Substitutions in a minibinder directed at the methyltransferase RsmD

The site posed a problem of mixed chemistry: exposed methionine and valine side chains lay among acidic and basic ones, so a binder had to cover nonpolar surface while accommodating charges of both signs. The target was the 16S rRNA (guanine(966)-N(2))-methyltransferase RsmD from Erysipelothrix, and the binder was a helical protein of 68 residues. All structures and outcomes described here are model predictions, plausible but never verified by measurement.

Target sequence: MRIVAGTHGSRALKTLKGNTTRPTSDKIRGAIFSKIGPYFDGGRFLDVFGGSGAMSLEAISRGMEQAVVFEKDNRAAKIIMENVMMLNEADKVVVKRGDAKTLVNQVQGPFEIVFMDPPYAYPDIVAIAQQIVNHELLSPSGLLILETDSHVDIPETLHTWSRYDRKEYGATTLHYYHNACQL

Starting binder sequence: QNPFEKLSAAGKRRLKAALLLEKLRQEEGVDVDALMDILFFSDNEEEIEAVFEEYEEETEEVIEELLQ

The predicted pose of the binder on its target:
């Protein structure tokens, strides 16, 4: 697993051995950031299901000012923090250990980008996405990106936020939302 | 101005903590995993400050390096 582009491009990241919830591939991560970036001049990134931290570190590498990462698993959270320290980004990347449903009620917004890649069959993905848009964690011009299994039914609208693109990569689908009221 | 001095108080503490951990990783008998729990995952500021006090010499060396 490697950072695709930016100040840390090509840097290898540590990962947990034997992790059954495969994180977003380098190719899919590159496609996401190519679409929403490719580069940024500041702003804050939220990674709701952190995994390896690759999405957050890619965002920082491409010019975002801060990233916040939620990770429930203690060992995974420490690997993310090790990657953050290895890249000298401890002042920009905050890893919060805990359950995403709890942490979204505690974190302070706004974020310009929120990314969600929940574990398979996570029961509350839509509820958490709704909390994010209802609690104004996203800036008015922000983007919400959900990565789901392709057969999962995800609403076209979440409050005033509407899906504006849907990109399928085999068994995985990306859903991109923007605020329809901030046009 | 020095890049470290431009950081927020929280940013300074986090960078100082990261460099302290890297320095202590080289020492025998230091439980770096337990220190990481305190420095990066604890909400208790007193507990965090106690680590900097316990490793005062190493912390001062890190600060001096950051101010160069």

In the starting model, the binder's first helix placed Arg14 against the target's backbone at Ala90 and Val93, Ala18 and Leu21 against Met85, and Arg25 opposite Glu82. The second helix presented Asp33, Met36, Asp37, Phe40 and Phe41 to the target's surface around Lys78, Met81 and Arg97. Each candidate was compared with the parent sequence, meaning the best design up to that point, which stayed in place unless outperformed.

The first candidate combined G11Q, A18L, D37N and E61A, and the prediction was far worse binding. No reliable complex was obtained. In the parent, binder Asp37 formed salt bridges with target Lys78 and Arg97, which neutral asparagine could not reproduce. Leucine may also have crowded the target's Met85, although neither change was tested alone.

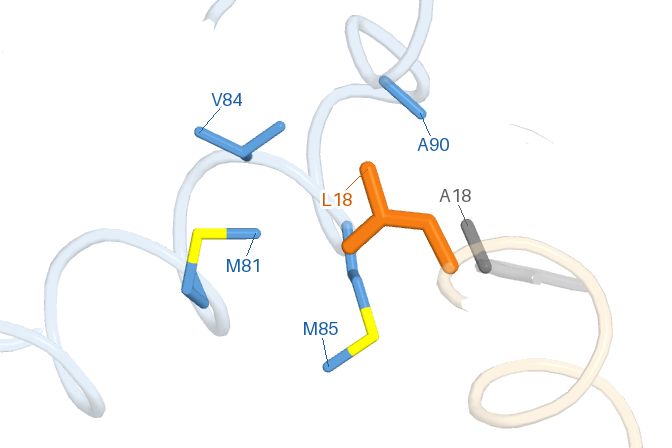
A18L near target Met81, Val84, Met85 and Ala90, with the old side chain gray, the new one orange and target residues blue. These views use one predicted model apiece and draw its polar contacts as dashes; the text counts only contacts that most of the models share.

The R25K, F52L, Y55R and E61A candidate was expected to show weaker binding than the parent sequence. Binder Arg25 had formed a salt bridge with target Glu82, whereas lysine only grazed it, and binder Met36 also lost contact with that glutamate. The other substituted positions made no lasting target contact, suggesting that arginine's reach mattered as well as its charge.

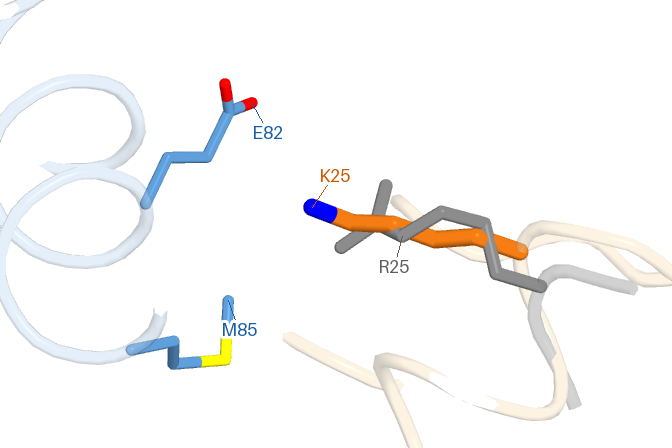
R25K beside target Glu82 and Met85.

With L21I, E22L, M36L and F40I in place, the binder fell far below the parent sequence in predicted affinity. Binder Ile21 and Leu22 both rested against target Met85, but Leu36 no longer reached Glu82 and Ile40 kept only Met81. Binder Arg14 lost its backbone hydrogen bonds and Arg25 its salt bridge. Preserving hydrophobic character was apparently not enough when side-chain shapes changed.

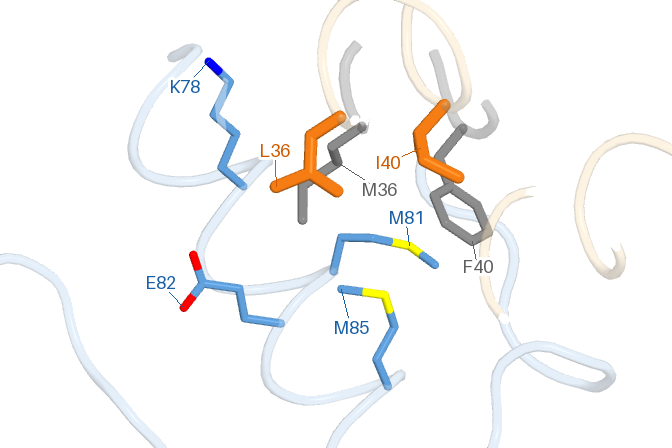
M36L and F40I facing target Lys78, Met81, Glu82 and Met85.

Introducing L7M, M36I, D37K and F40Y sharply lowered the computed affinity and left the binding position uncertain. Lysine replaced a binder aspartate that had paired with target Lys78 and Arg97, making repulsion a likely contributor. Branched isoleucine and hydroxyl-bearing tyrosine may also have fitted poorly around target Met81.

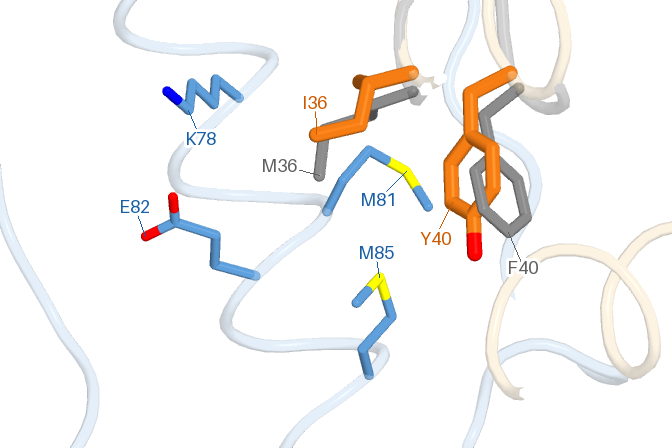
F40Y and M36I near target Lys78, Met81, Glu82 and Met85.

For L7I, A18G, E22D and D37S, the predicted result was far worse. Binder Ser37 hydrogen-bonded to target Lys78 in place of the salt bridges to Lys78 and Arg97, while Gly18, lacking alanine's methyl group, hardly met Met85. The salt bridges of binder Arg25 and Asp33 also disappeared, and Asp33 lay near the like-charged target Glu82. The weakened charge pairing probably contributed.

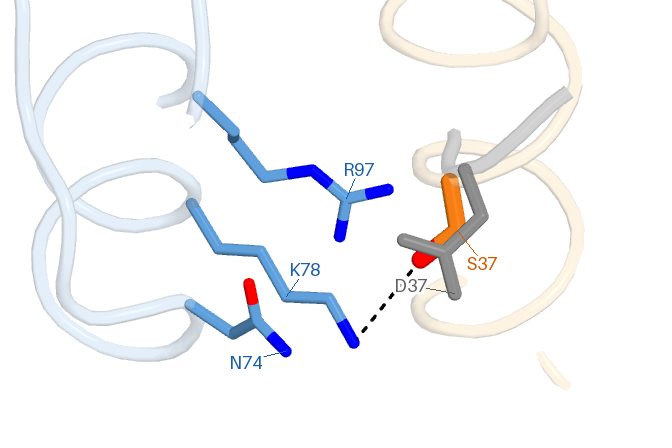
D37S with target Asn74, Lys78 and Arg97.

The candidate carrying L21A, E22V and D37A was expected to bind much more weakly than the parent sequence, and the model could not place it with confidence. The alanines removed both the binder leucine that covered target Met85 and the carboxylate that engaged Lys78 and Arg97. Either loss could have been responsible.

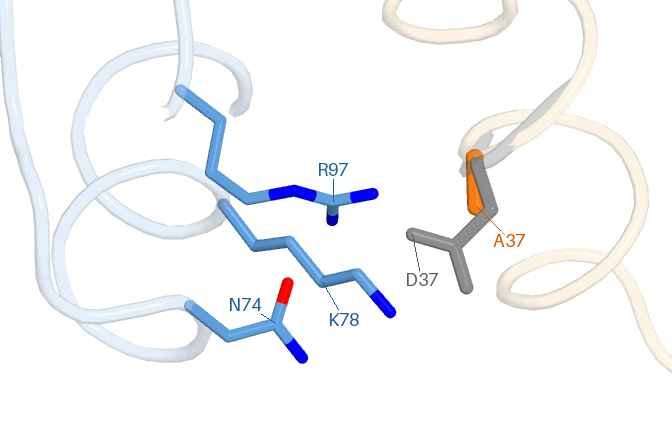
D37A, overlaid on the earlier design's pose, near target Asn74, Lys78 and Arg97.

With L7K, E22R, R25S and F41L, the binder greatly underperformed the parent sequence in the model, which gave no dependable arrangement. Serine could not replace the salt bridge from binder Arg25 to target Glu82. Leucine also offered less surface than binder Phe41, whose ring had lain against target Ala77, Val95 and Arg97.

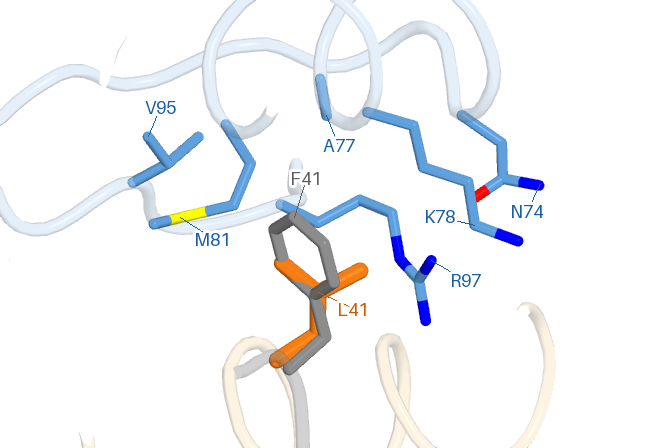
F41L, overlaid on the earlier design's pose, among target Ala77, Lys78, Met81, Val95 and Arg97.

Introducing L7K, R14Q, L21N and D33T greatly reduced the predicted affinity, with no credible docking. Binder Arg14 had hydrogen-bonded to the target backbone and leaned on Val94, a role for which shorter, neutral glutamine was probably ill suited. The candidate also gave up the Asp33 salt bridge to target Lys78 and put a polar amide beside Met85.

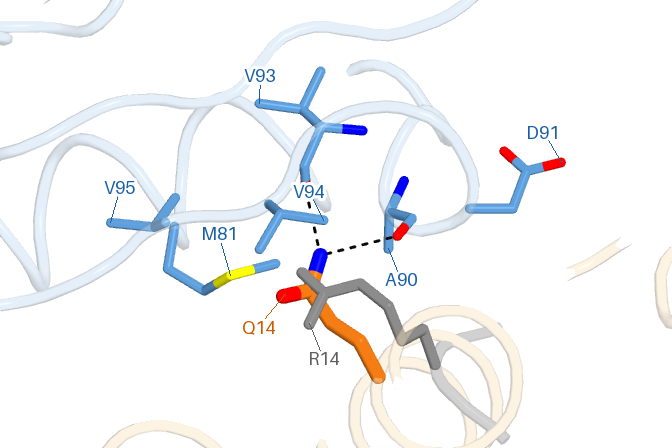
R14Q near target Ala90, Asp91, Val93 and Val94.

The prediction for R14Q, M36Y, F40K and F41W was far worse binding, without a well-defined complex. Besides removing binder Arg14, the substitutions enlarged the side chains at positions 36 and 41 and put a charge where Phe40 had covered target Met81 and Met85. Poor fit across this nonpolar patch was a plausible explanation.

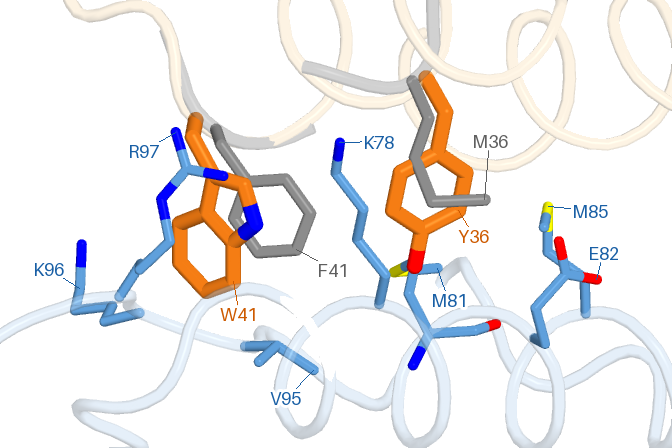
F41W and M36Y, overlaid on the earlier design's pose, near target Lys78, Met81, Val95 and Arg97.

The K6R, G11A and E45D candidate was expected to show stronger binding than the parent sequence. Binder Gly11 had scarcely reached target Asp91, whereas alanine packed against it, as did binder Leu15. Arg14 exchanged its backbone hydrogen bond to target Val93 for one to Asp91. Positions 6 and 45 made no persistent target contact. The added methyl group and alanine's preference for helices offered a likely explanation, though G11A was not isolated. All three substitutions were carried forward as the new parent sequence.

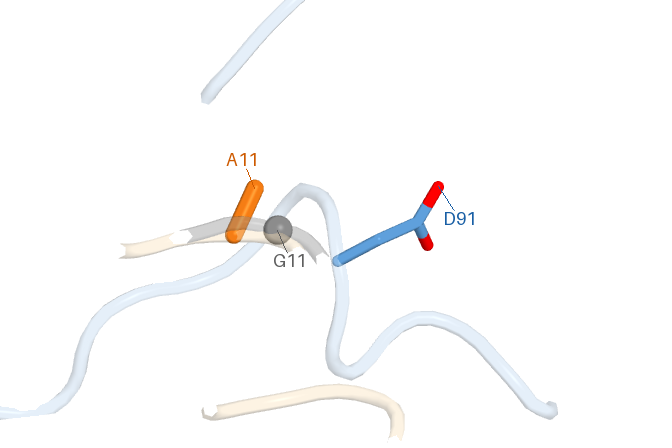
G11A beside target Asp91.

With N2S, A10G, E22K and E28P in place, the binder outperformed that parent in predicted affinity. Binder Glu22 had only brushed target Met85. Lysine packed against that residue and hydrogen-bonded to its backbone and to Asn88, consistent with a long nonpolar stem ending in a hydrogen-bond donor. The other substituted residues stayed clear of the target, although indirect effects could not be excluded. All four substitutions entered the parent sequence.

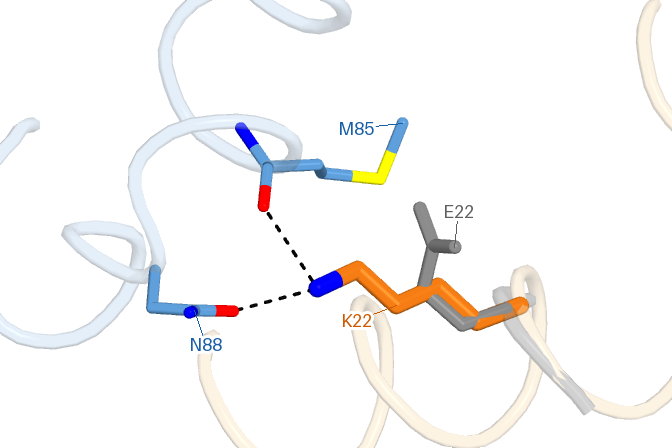
E22K with target Met85 and Asn88.

Introducing R14K, A18M, M36R and F40Y lowered the computed affinity steeply, and no trustworthy complex emerged. Lysine kept the charge of binder Arg14 but lacked the branched donor group suited to the target backbone at Ala90 and Asp91. Arginine at position 36 may also have been repelled by target Lys78, against which methionine had packed.

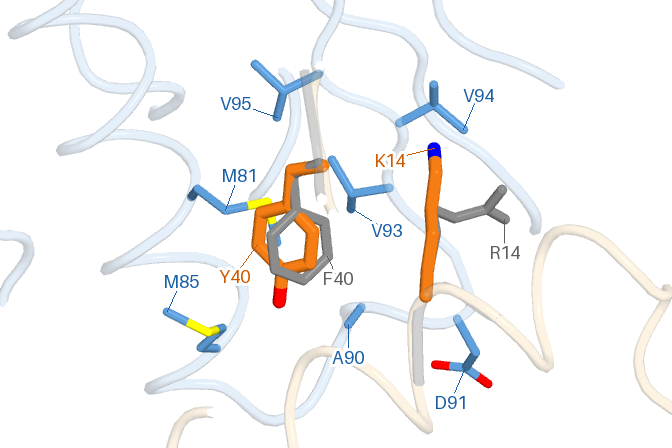
R14K and F40Y, overlaid on the earlier design's pose, near target Met81, Met85, Ala90, Asp91 and Val94.

For A11F, D33N, M36F and F40E, the modelled outcome was far worse, with the binder's placement unresolved. Asparagine removed the charge that binder Asp33 had offered target Lys78, and glutamate replaced a ring that had covered Met81. The new phenylalanines may have been too bulky or rigid for spaces previously filled by alanine and methionine.

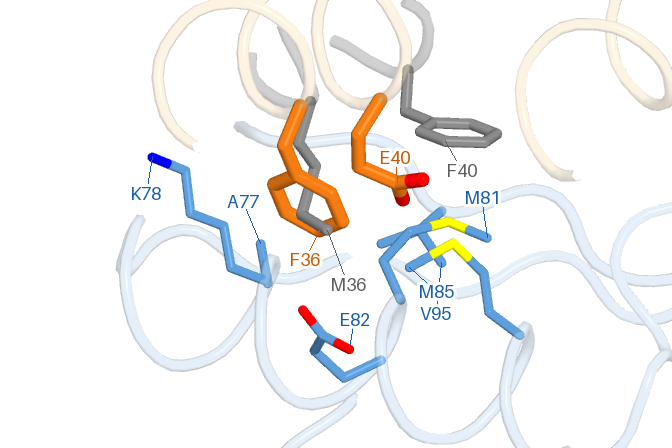
M36F and F40E, overlaid on the earlier design's pose, near target Lys78, Met81, Glu82 and Met85.

The A18L, K22R and M36K candidate was expected to bind far more weakly than the parent sequence and could not be docked reliably. Lysine at binder position 36 brought positive charge toward target Lys78 and Met81. Around target Met85, leucine added bulk and arginine replaced the hydrogen-bonding Lys22. Their separate effects were unknown.

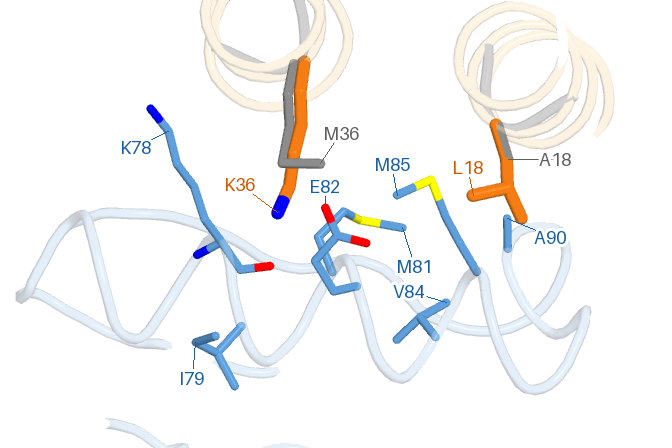
M36K and A18L, overlaid on the earlier design's pose, near target Lys78, Met81, Glu82 and Met85.

With M36Q, D37N, F40G and F41L, the binder was predicted to underperform the parent sequence by a wide margin, and its orientation was uncertain. The second helix lost the aromatic rings that had covered target Met81 and Val95, along with the charge facing Arg97. Together these changes probably dismantled much of its binding surface.

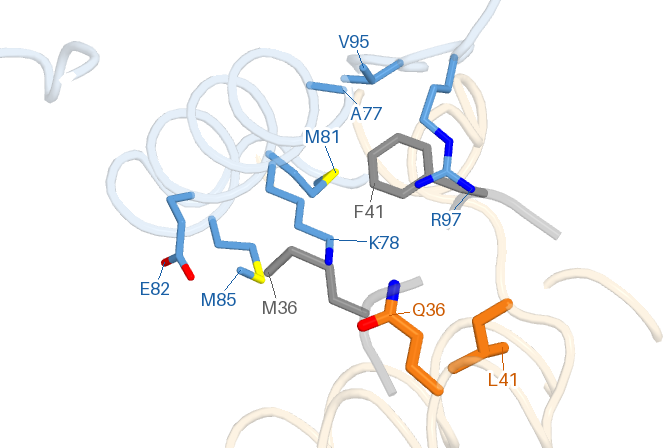
F41L and M36Q, overlaid on the earlier design's pose, near target Ala77, Lys78, Met81, Val95 and Arg97.

Introducing L7F, A11L, L15I and A18E greatly decreased the predicted affinity. Binder Leu11 and Ile15 still met target Asp91, while Phe7 made no stable contact. Glu18 kept the contact with target Met85, added packing against Asn88 and Ala90, and hydrogen-bonded to the backbone of Glu89 and Ala90. Binder Arg14 shifted a backbone hydrogen bond from target Asp91 to Val93. These contacts did not explain the decline, although partly burying a carboxylate may have been costly.

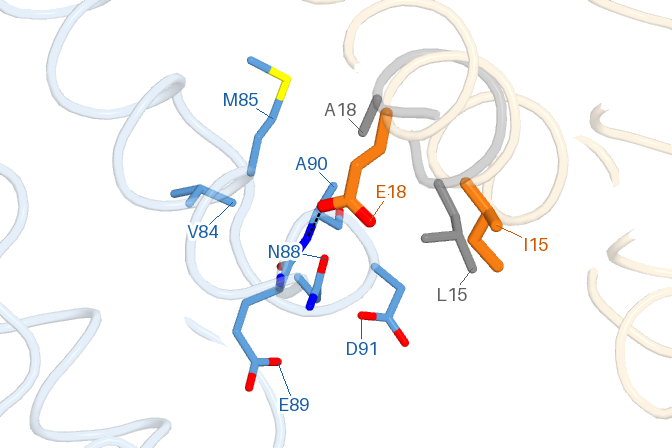
A18E and L15I near target Met85, Asn88, Glu89, Ala90 and Asp91.

The best design overall was the eleventh candidate, which carried N2S, K6R, A10G, G11A, E22K, E28P and E45D. It had a confidently modelled interface and was predicted to bind better than the starting design.

Final binder sequence: QSPFERLSAGAKRRLKAALLLKKLRQEPGVDVDALMDILFFSDNDEEIEAVFEEYEEETEEVIEELLQ

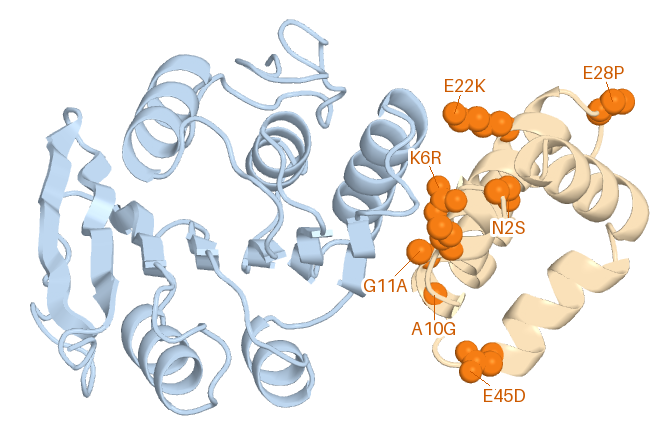
The final complex, with the target pale blue, the binder pale orange and side chains differing from the start as orange spheres.

Because substitutions came in groups, the preferences at single positions remained inferences. On the binder's first helix, the predictions favored small alanines at 11 and 18, leucines at 15 and 21 against target Asp91 and Met85 respectively, and Arg14 donating hydrogen bonds to the backbone at Ala90 and Asp91. They also favored Lys22 reaching target Met85 and Asn88, and Arg25 pairing with Glu82. On the second helix, they favored acidic Asp33 and Asp37 facing target Lys78, with Asp37 also engaging Arg97, flexible Met36 and aromatic Phe40 over Met81, and Phe41 against Ala77, Val95 and Arg97. The predictions argued against neutralizing or reversing the paired charges, placing charge over Met81, enlarging the interface alanines, or assuming that lysine could stand in for arginine or one hydrophobic side chain for another.